An isoleucine on an exposed strand marks the binding site on the target, toxin ParE1/3/4 from Pseudomonadota. Beside it lie a hydrophobic patch and loops rich in aspartate.

Target sequence: MRTIRLTAAAEADIIEILEHSEREFGPAARERYDRLMRSALRDLAESPTRPGSAARRELGDDIRSWHLRLSRERAKVDGLAVRRPRHLLLYALIGDDVVGILRVLHDAMELHRHIDPAITFPPSD

Starting minibinder, 94 residues: SFEERYRLLVDIFEELAKRFESAPISEYDEIRKEAEAKARELGLSEEEVSYVRFYAISVRVFAVLEAQTGEKYDPEARLDFFKSLAEDYLKSKQ

That isoleucine is target Ile94, which faces helix 3 of the binder, while helix 4 meets target Arg5 through Thr7. All edits are to the binder. Every structure and binding effect here is computed, not measured.

## Candidate 1: R53Y

Binder Arg53, on helix 3, only grazes target Asp62. With R53Y, the starting design is predicted to be roughly matched as a binder, so it remains the current lead. The tyrosine hydrogen-bonds to target Asp62 and meets Ile94, but the pose shifts and binder Glu47 loses loop contacts, perhaps cancelling the benefit.

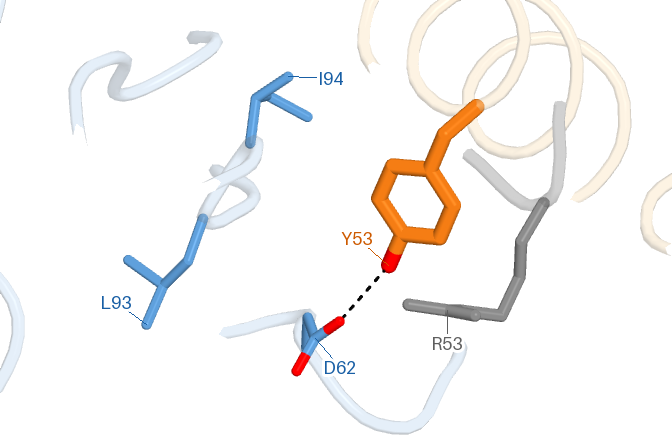
R53Y, with the old side chain gray, the new one orange, and target Asp62, Leu93 and Ile94 blue. Throughout, dashed lines are the polar contacts of just the one model drawn; the text counts only contacts that most of the models share.

## Candidate 2: I57N/S58F

On helix 3, Ile57 rests against target Ile63, and Ser58 just reaches target Leu102. The binder bearing I57N/S58F is predicted to outperform the current lead and replaces it. In a shifted pose, Asn57 brushes target Asp61 and Phe58 covers target Thr7 and Leu102. Either polarity near the acidic loop or added burial could be responsible.

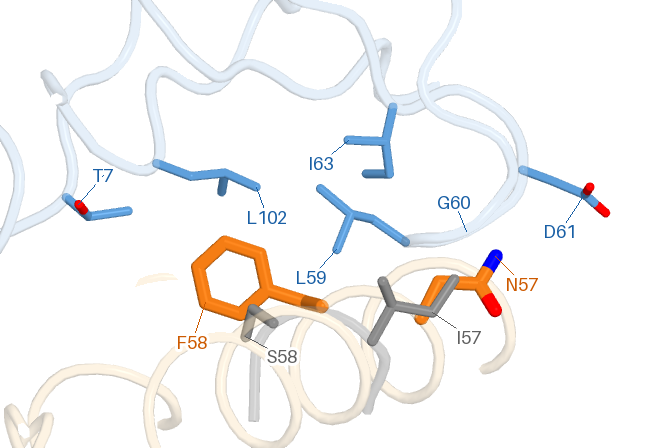
I57N/S58F beside target Thr7, Asp61, Ile63 and Leu102.

## Candidate 3: P75S/A77L

On helix 4, Pro75 has no stable target contact, and Ala77 skims target Ala8. The variant shows a loss in predicted affinity and is dropped. Neither new residue adds a contact, and although binder Leu65 leaves target Leu90, the cause is unclear.

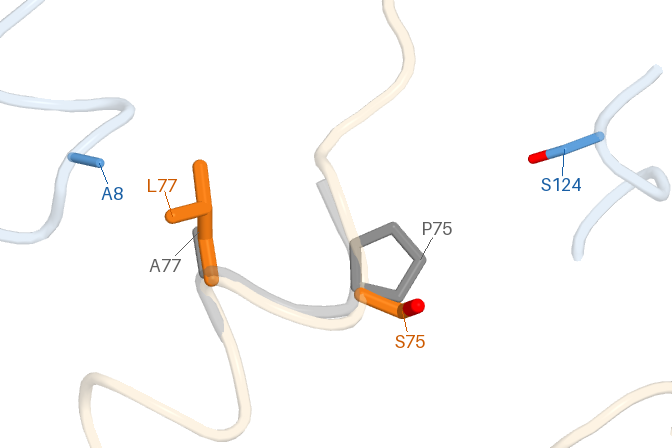
P75S/A77L with target Ala8 and Ser124.

## Candidate 4: F54A

Phe54, on helix 3, lies against target Ile94 and Gly95. Judged against the current lead, the F54A variant's modelled hold is far firmer, and the edit is kept. Alanine still touches target Ile94, and the pose shifts so that binder Glu47 hydrogen-bonds to the backbone of target Asp96. The ring probably kept the helix from settling against the strand.

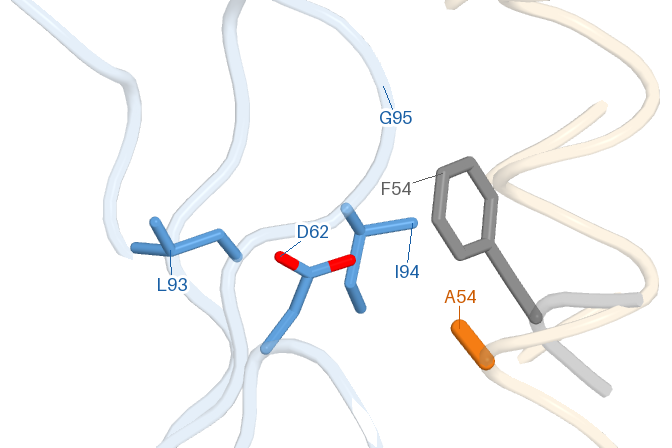
F54A beside target Asp62, Ile94 and Gly95.

## Candidate 5: S22K

Ser22, on helix 1, makes no lasting contact with the target. If S22K goes ahead, the current lead is expected to be about equalled, so the edit is left out. Lysine finds no partner either, which likely explains the tie.

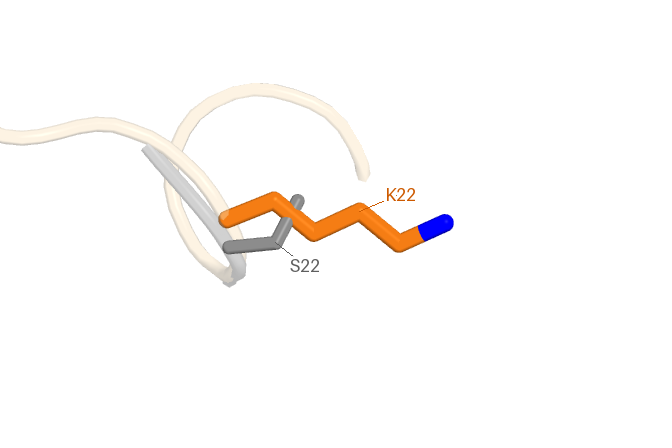
S22K, with no target residue near enough to draw.

## Candidate 6: L8K

Leu8 also sits on helix 1, off the interface. The binder bearing L8K is predicted to perform like the current lead, which stays. The added charge appears too remote to matter.

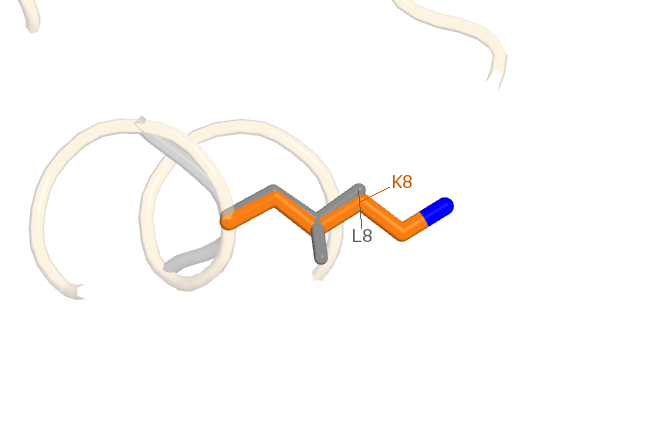
L8K, with no target residue in drawing range.

## Candidate 7: A54I/F81H/D88E

Binder Ala54 touches target Ile94. On helix 4, Phe81 spans target Arg5, Leu6 and Thr7, and Asp88 forms a salt bridge with that arginine. The computed result is a large loss in affinity, and the edits are discarded. No reliable pose emerges, so crowding at 54 and poorer packing at 81 are only possibilities.

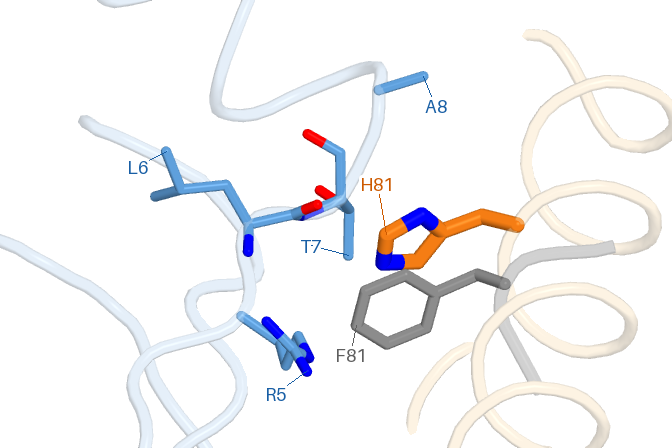
F81H beside target Arg5, Leu6, Thr7 and Ala8.

## Candidate 8: A54F/F58S/Q68E

Along helix 3, Ala54 meets target Ile94; Phe58 meets target Thr7, Ala92, Ile94 and Leu102; and Gln68 meets target Glu110 and His114. The variant's predicted hold is far looser than that of the current lead, which stands. Ser58 gives up most of the packing, although Phe54 reaches target Ala92, Ile94 and Leu102, and Glu68 hydrogen-bonds to target His114. Candidate 4 makes the restored bulk at 54 the main suspect.

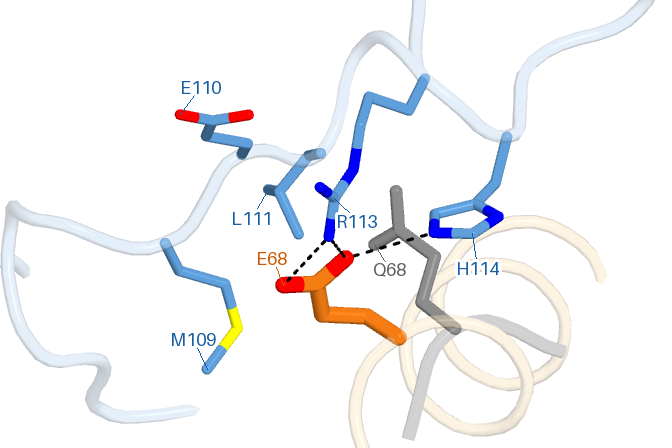
Q68E beside target Met109, Glu110 and His114.

## Candidate 9: F62A/L85A

Phe62, on helix 3, nestles against target Ala9, Leu102 and Arg103, and Leu85, on helix 4, against target Arg5 and Ile94. If these edits go ahead, the current lead is expected to be the better binder, so it stays. Ala62 loses contact and Ala85 retains only target Arg5, suggesting that lost hydrophobic packing at one or both positions is the cost.

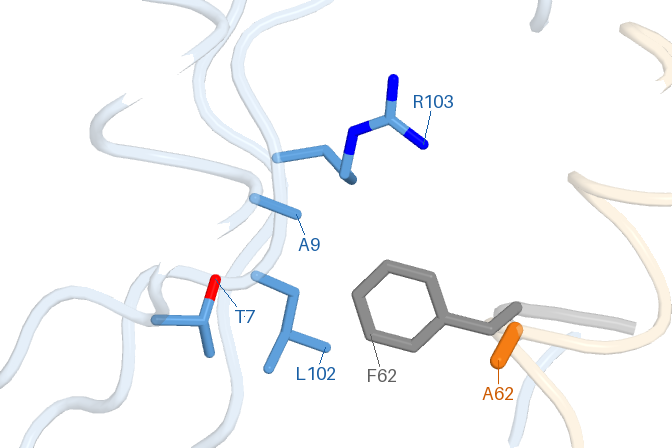
F62A beside target Ala9, Leu102 and Arg103.

## Candidate 10: A54L

Binder Ala54 presents only a methyl group to target Ile94. The binder bearing A54L is predicted to underperform the current lead by a wide margin and is rejected. Leucine keeps that contact, but binder Glu47 parts from target Gly95 and Asp96. This single edit supports the inference that position 54 has little room.

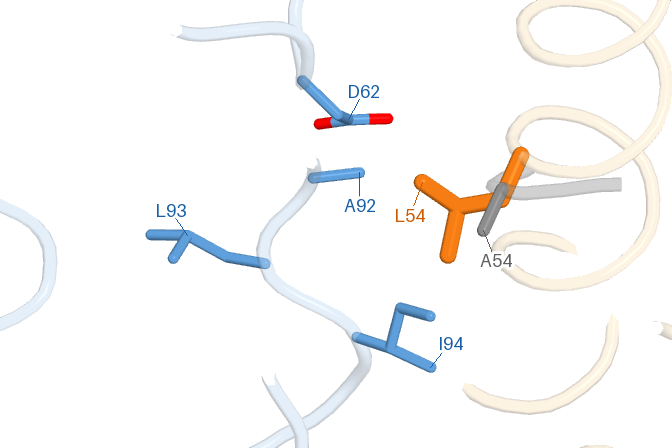
A54L beside target Asp62, Ala92 and Ile94.

## Candidate 11: R53S/N57L/F81H

Binder Arg53 now forms a salt bridge with target Asp62, Asn57 hydrogen-bonds to the backbone of target Asp61, and Phe81 covers target Arg5 through Thr7. Predicted affinity falls steeply, and the current lead stands. No dependable pose is available to explain why. Lost polar bonds may contribute, as may F81H, shared with candidate 7 but not isolated.

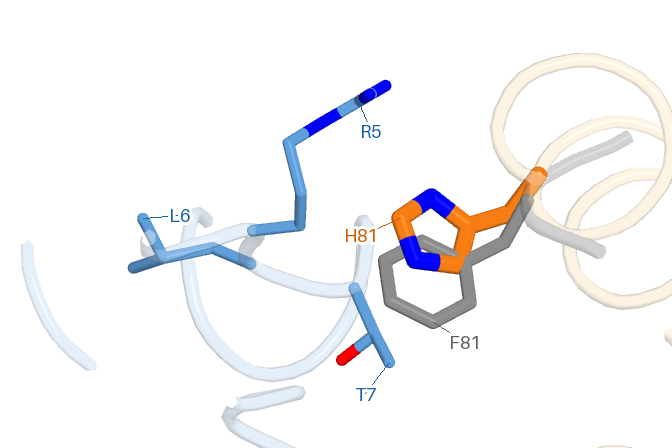
F81H against target Arg5, Leu6 and Thr7.

## Candidate 12: F62Y/E71R

Binder Phe62 contacts target Ala9, Leu102 and Arg103, and Glu71, in a binder loop, pairs with that arginine. The variant's modelled hold is neither firmer nor looser, leaving the current lead in place. Tyr62 preserves the packing and hydrogen-bonds to target Thr7 and the Leu102 backbone. Arg71 pairs with target Asp13 and Glu16, but repulsion from target Arg103 may offset these gains.

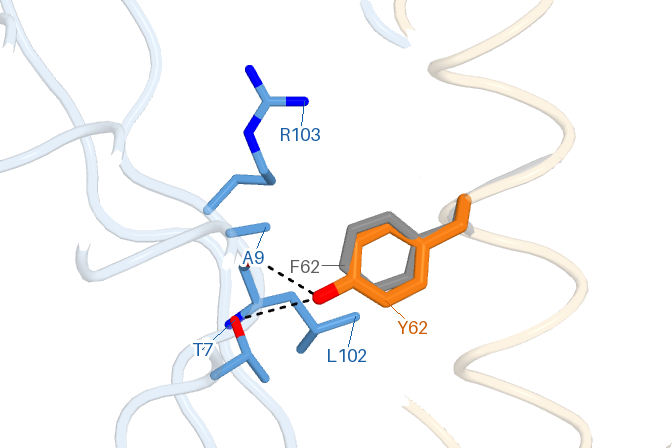
F62Y beside target Thr7, Ala9, Leu102 and Arg103.

## Candidate 13: F58M/Q68E/T69S

On helix 3, Phe58 covers the hydrophobic patch, Gln68 touches target Glu110 and His114, and Thr69 grazes target Met109. With these edits, the current lead is predicted to be about matched, and it is retained. Met58 keeps target Thr7 and Leu102, while Glu68 and Ser69 largely disengage. The surrendered contacts seem dispensable, though binder Phe82 may compensate by reaching target Ile94.

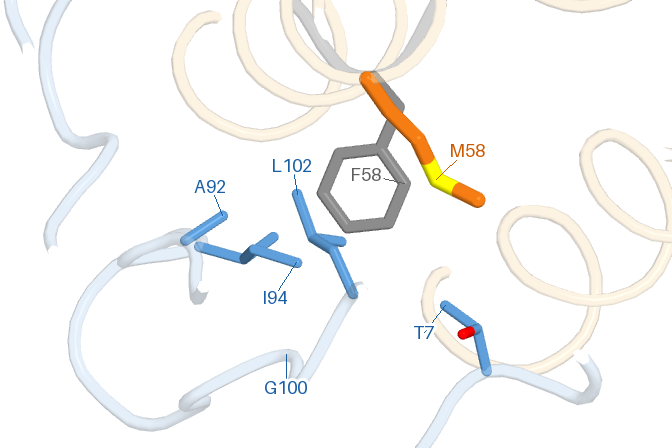
F58M beside target Thr7, Ala92, Ile94 and Leu102.

## Candidate 14: E47R/F58L/L85Y

Glu47, on helix 3, bonds to the backbone of target Asp96 despite the like charge, while binder Phe58 and Leu85 both touch target Ile94. The variant is computed to underperform the current lead greatly and is dropped. Arg47 forms salt bridges with target Asp96 and Asp97, Tyr85 hydrogen-bonds to the latter, and Leu58 keeps only target Leu102. The pose shifts, breaking bonds to target Gly95 and Asp62, which may outweigh the new pairings.

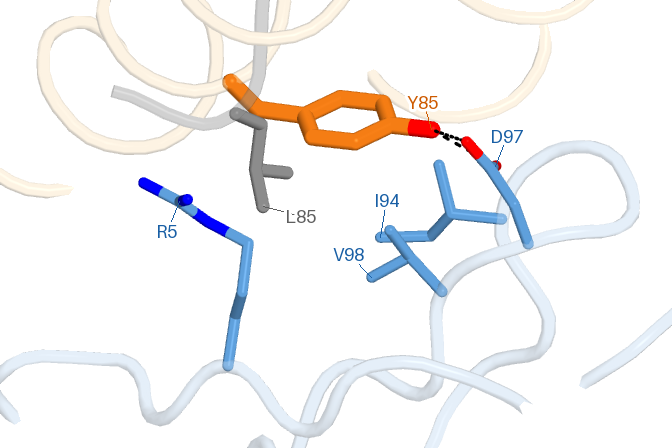
L85Y beside target Arg5, Ile94, Asp97 and Val98.

## Candidate 15: L8K/F58S/R78L

Binder Leu8 and Arg78, the latter on helix 4, lack stable target contacts, whereas Phe58 touches target Thr7, Ala92, Ile94 and Leu102. The variant shows a gain in predicted affinity and becomes the current lead. Ser58 retains target Leu102, Leu78 brushes target Thr7, and binder Asn57 and the Ala54 backbone gain hydrogen bonds to target Asp62. L8K alone was neutral, so F58S, R78L or both probably help, perhaps by reseating helix 3.

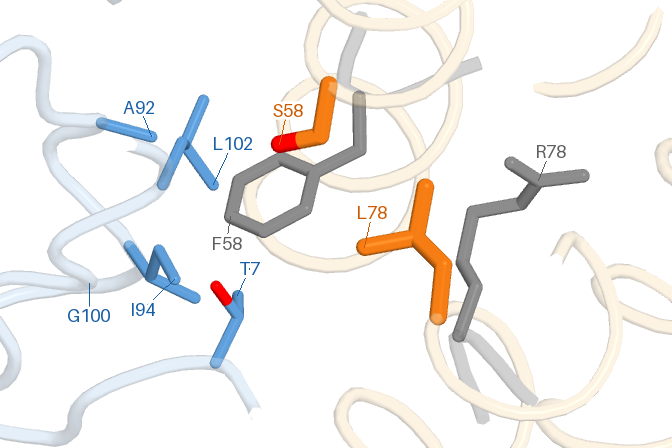
F58S/R78L beside target Thr7, Ala92, Ile94 and Leu102.

## Candidate 16: Y51N/V64Q

On helix 3, Tyr51 leans on target Ile94 and Gly95, and Val64 on target Leu59. The variant's predicted hold is about as firm as the current lead's, and neither edit is kept. Asn51 still meets target Ile94, while Gln64 skims target Leu59 and Leu111, suggesting that these positions tolerate polar groups.

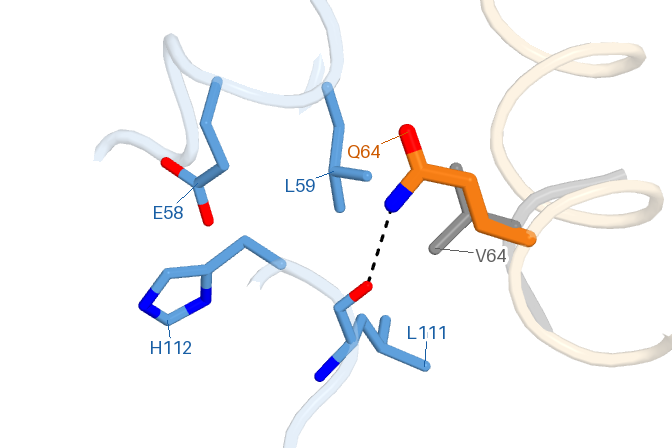
V64Q beside target Glu58, Leu59, Leu111 and His112.

## Candidate 17: R53H/V64S

Binder Arg53 rests on target Asp62, and Val64 on target Leu59. The binder bearing R53H/V64S is expected to perform like the current lead, which is unchanged. His53 keeps the contact and hydrogen-bonds to target Asp61, possibly balancing lighter packing by Ser64 and the lost bond from binder Ala54 to target Asp62.

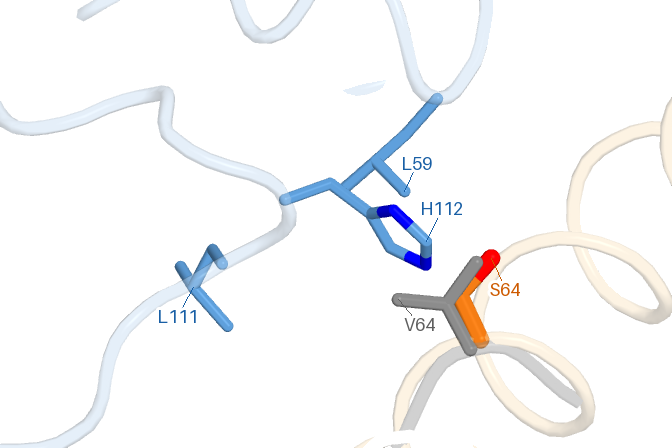
V64S beside target Leu59, Leu111 and His112.

## The resulting design

The best design is candidate 15, which differs from the start by L8K/F54A/I57N/R78L and is predicted to bind far better.

Final sequence: SFEERYRKLVDIFEELAKRFESAPISEYDEIRKEAEAKARELGLSEEEVSYVRAYANSVRVFAVLEAQTGEKYDPEALLDFFKSLAEDYLKSKQ

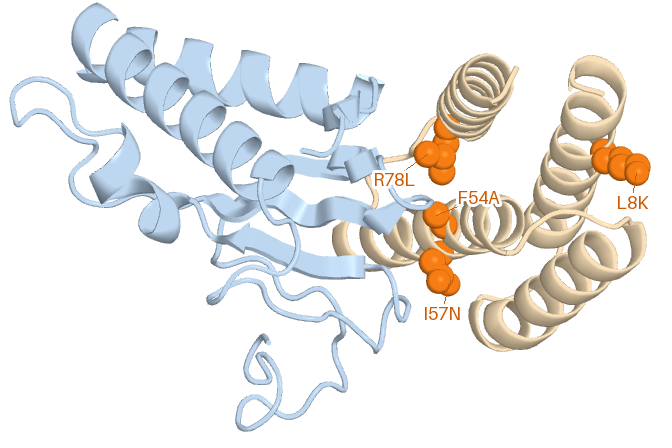
The final complex, with the target pale blue, the binder pale orange and the changed side chains as orange spheres.

The predictions most clearly favor a small side chain at binder position 54, where alanine faces target Ile94. They are also consistent with a polar residue at 57, where asparagine bonds to target Asp62, and an aromatic ring at 62, over target Ala9, Leu102 and Arg103. Binder Val61 and Leu65 extend the modelled hydrophobic face toward target Leu90 and Leu111. On helix 4, the favored designs keep hydrophobic Phe81 and Leu85 and acidic Asp88 around target Arg5, although these were edited only in combinations.

Binder positions 51, 53, 64 and 68 appear more forgiving, and 58 needs no ring. The predictions disfavor bulk at 54 and trimming 62 and 85 together, and they give no support to adding salt bridges at the price of displacing helix 3 from the target's loops.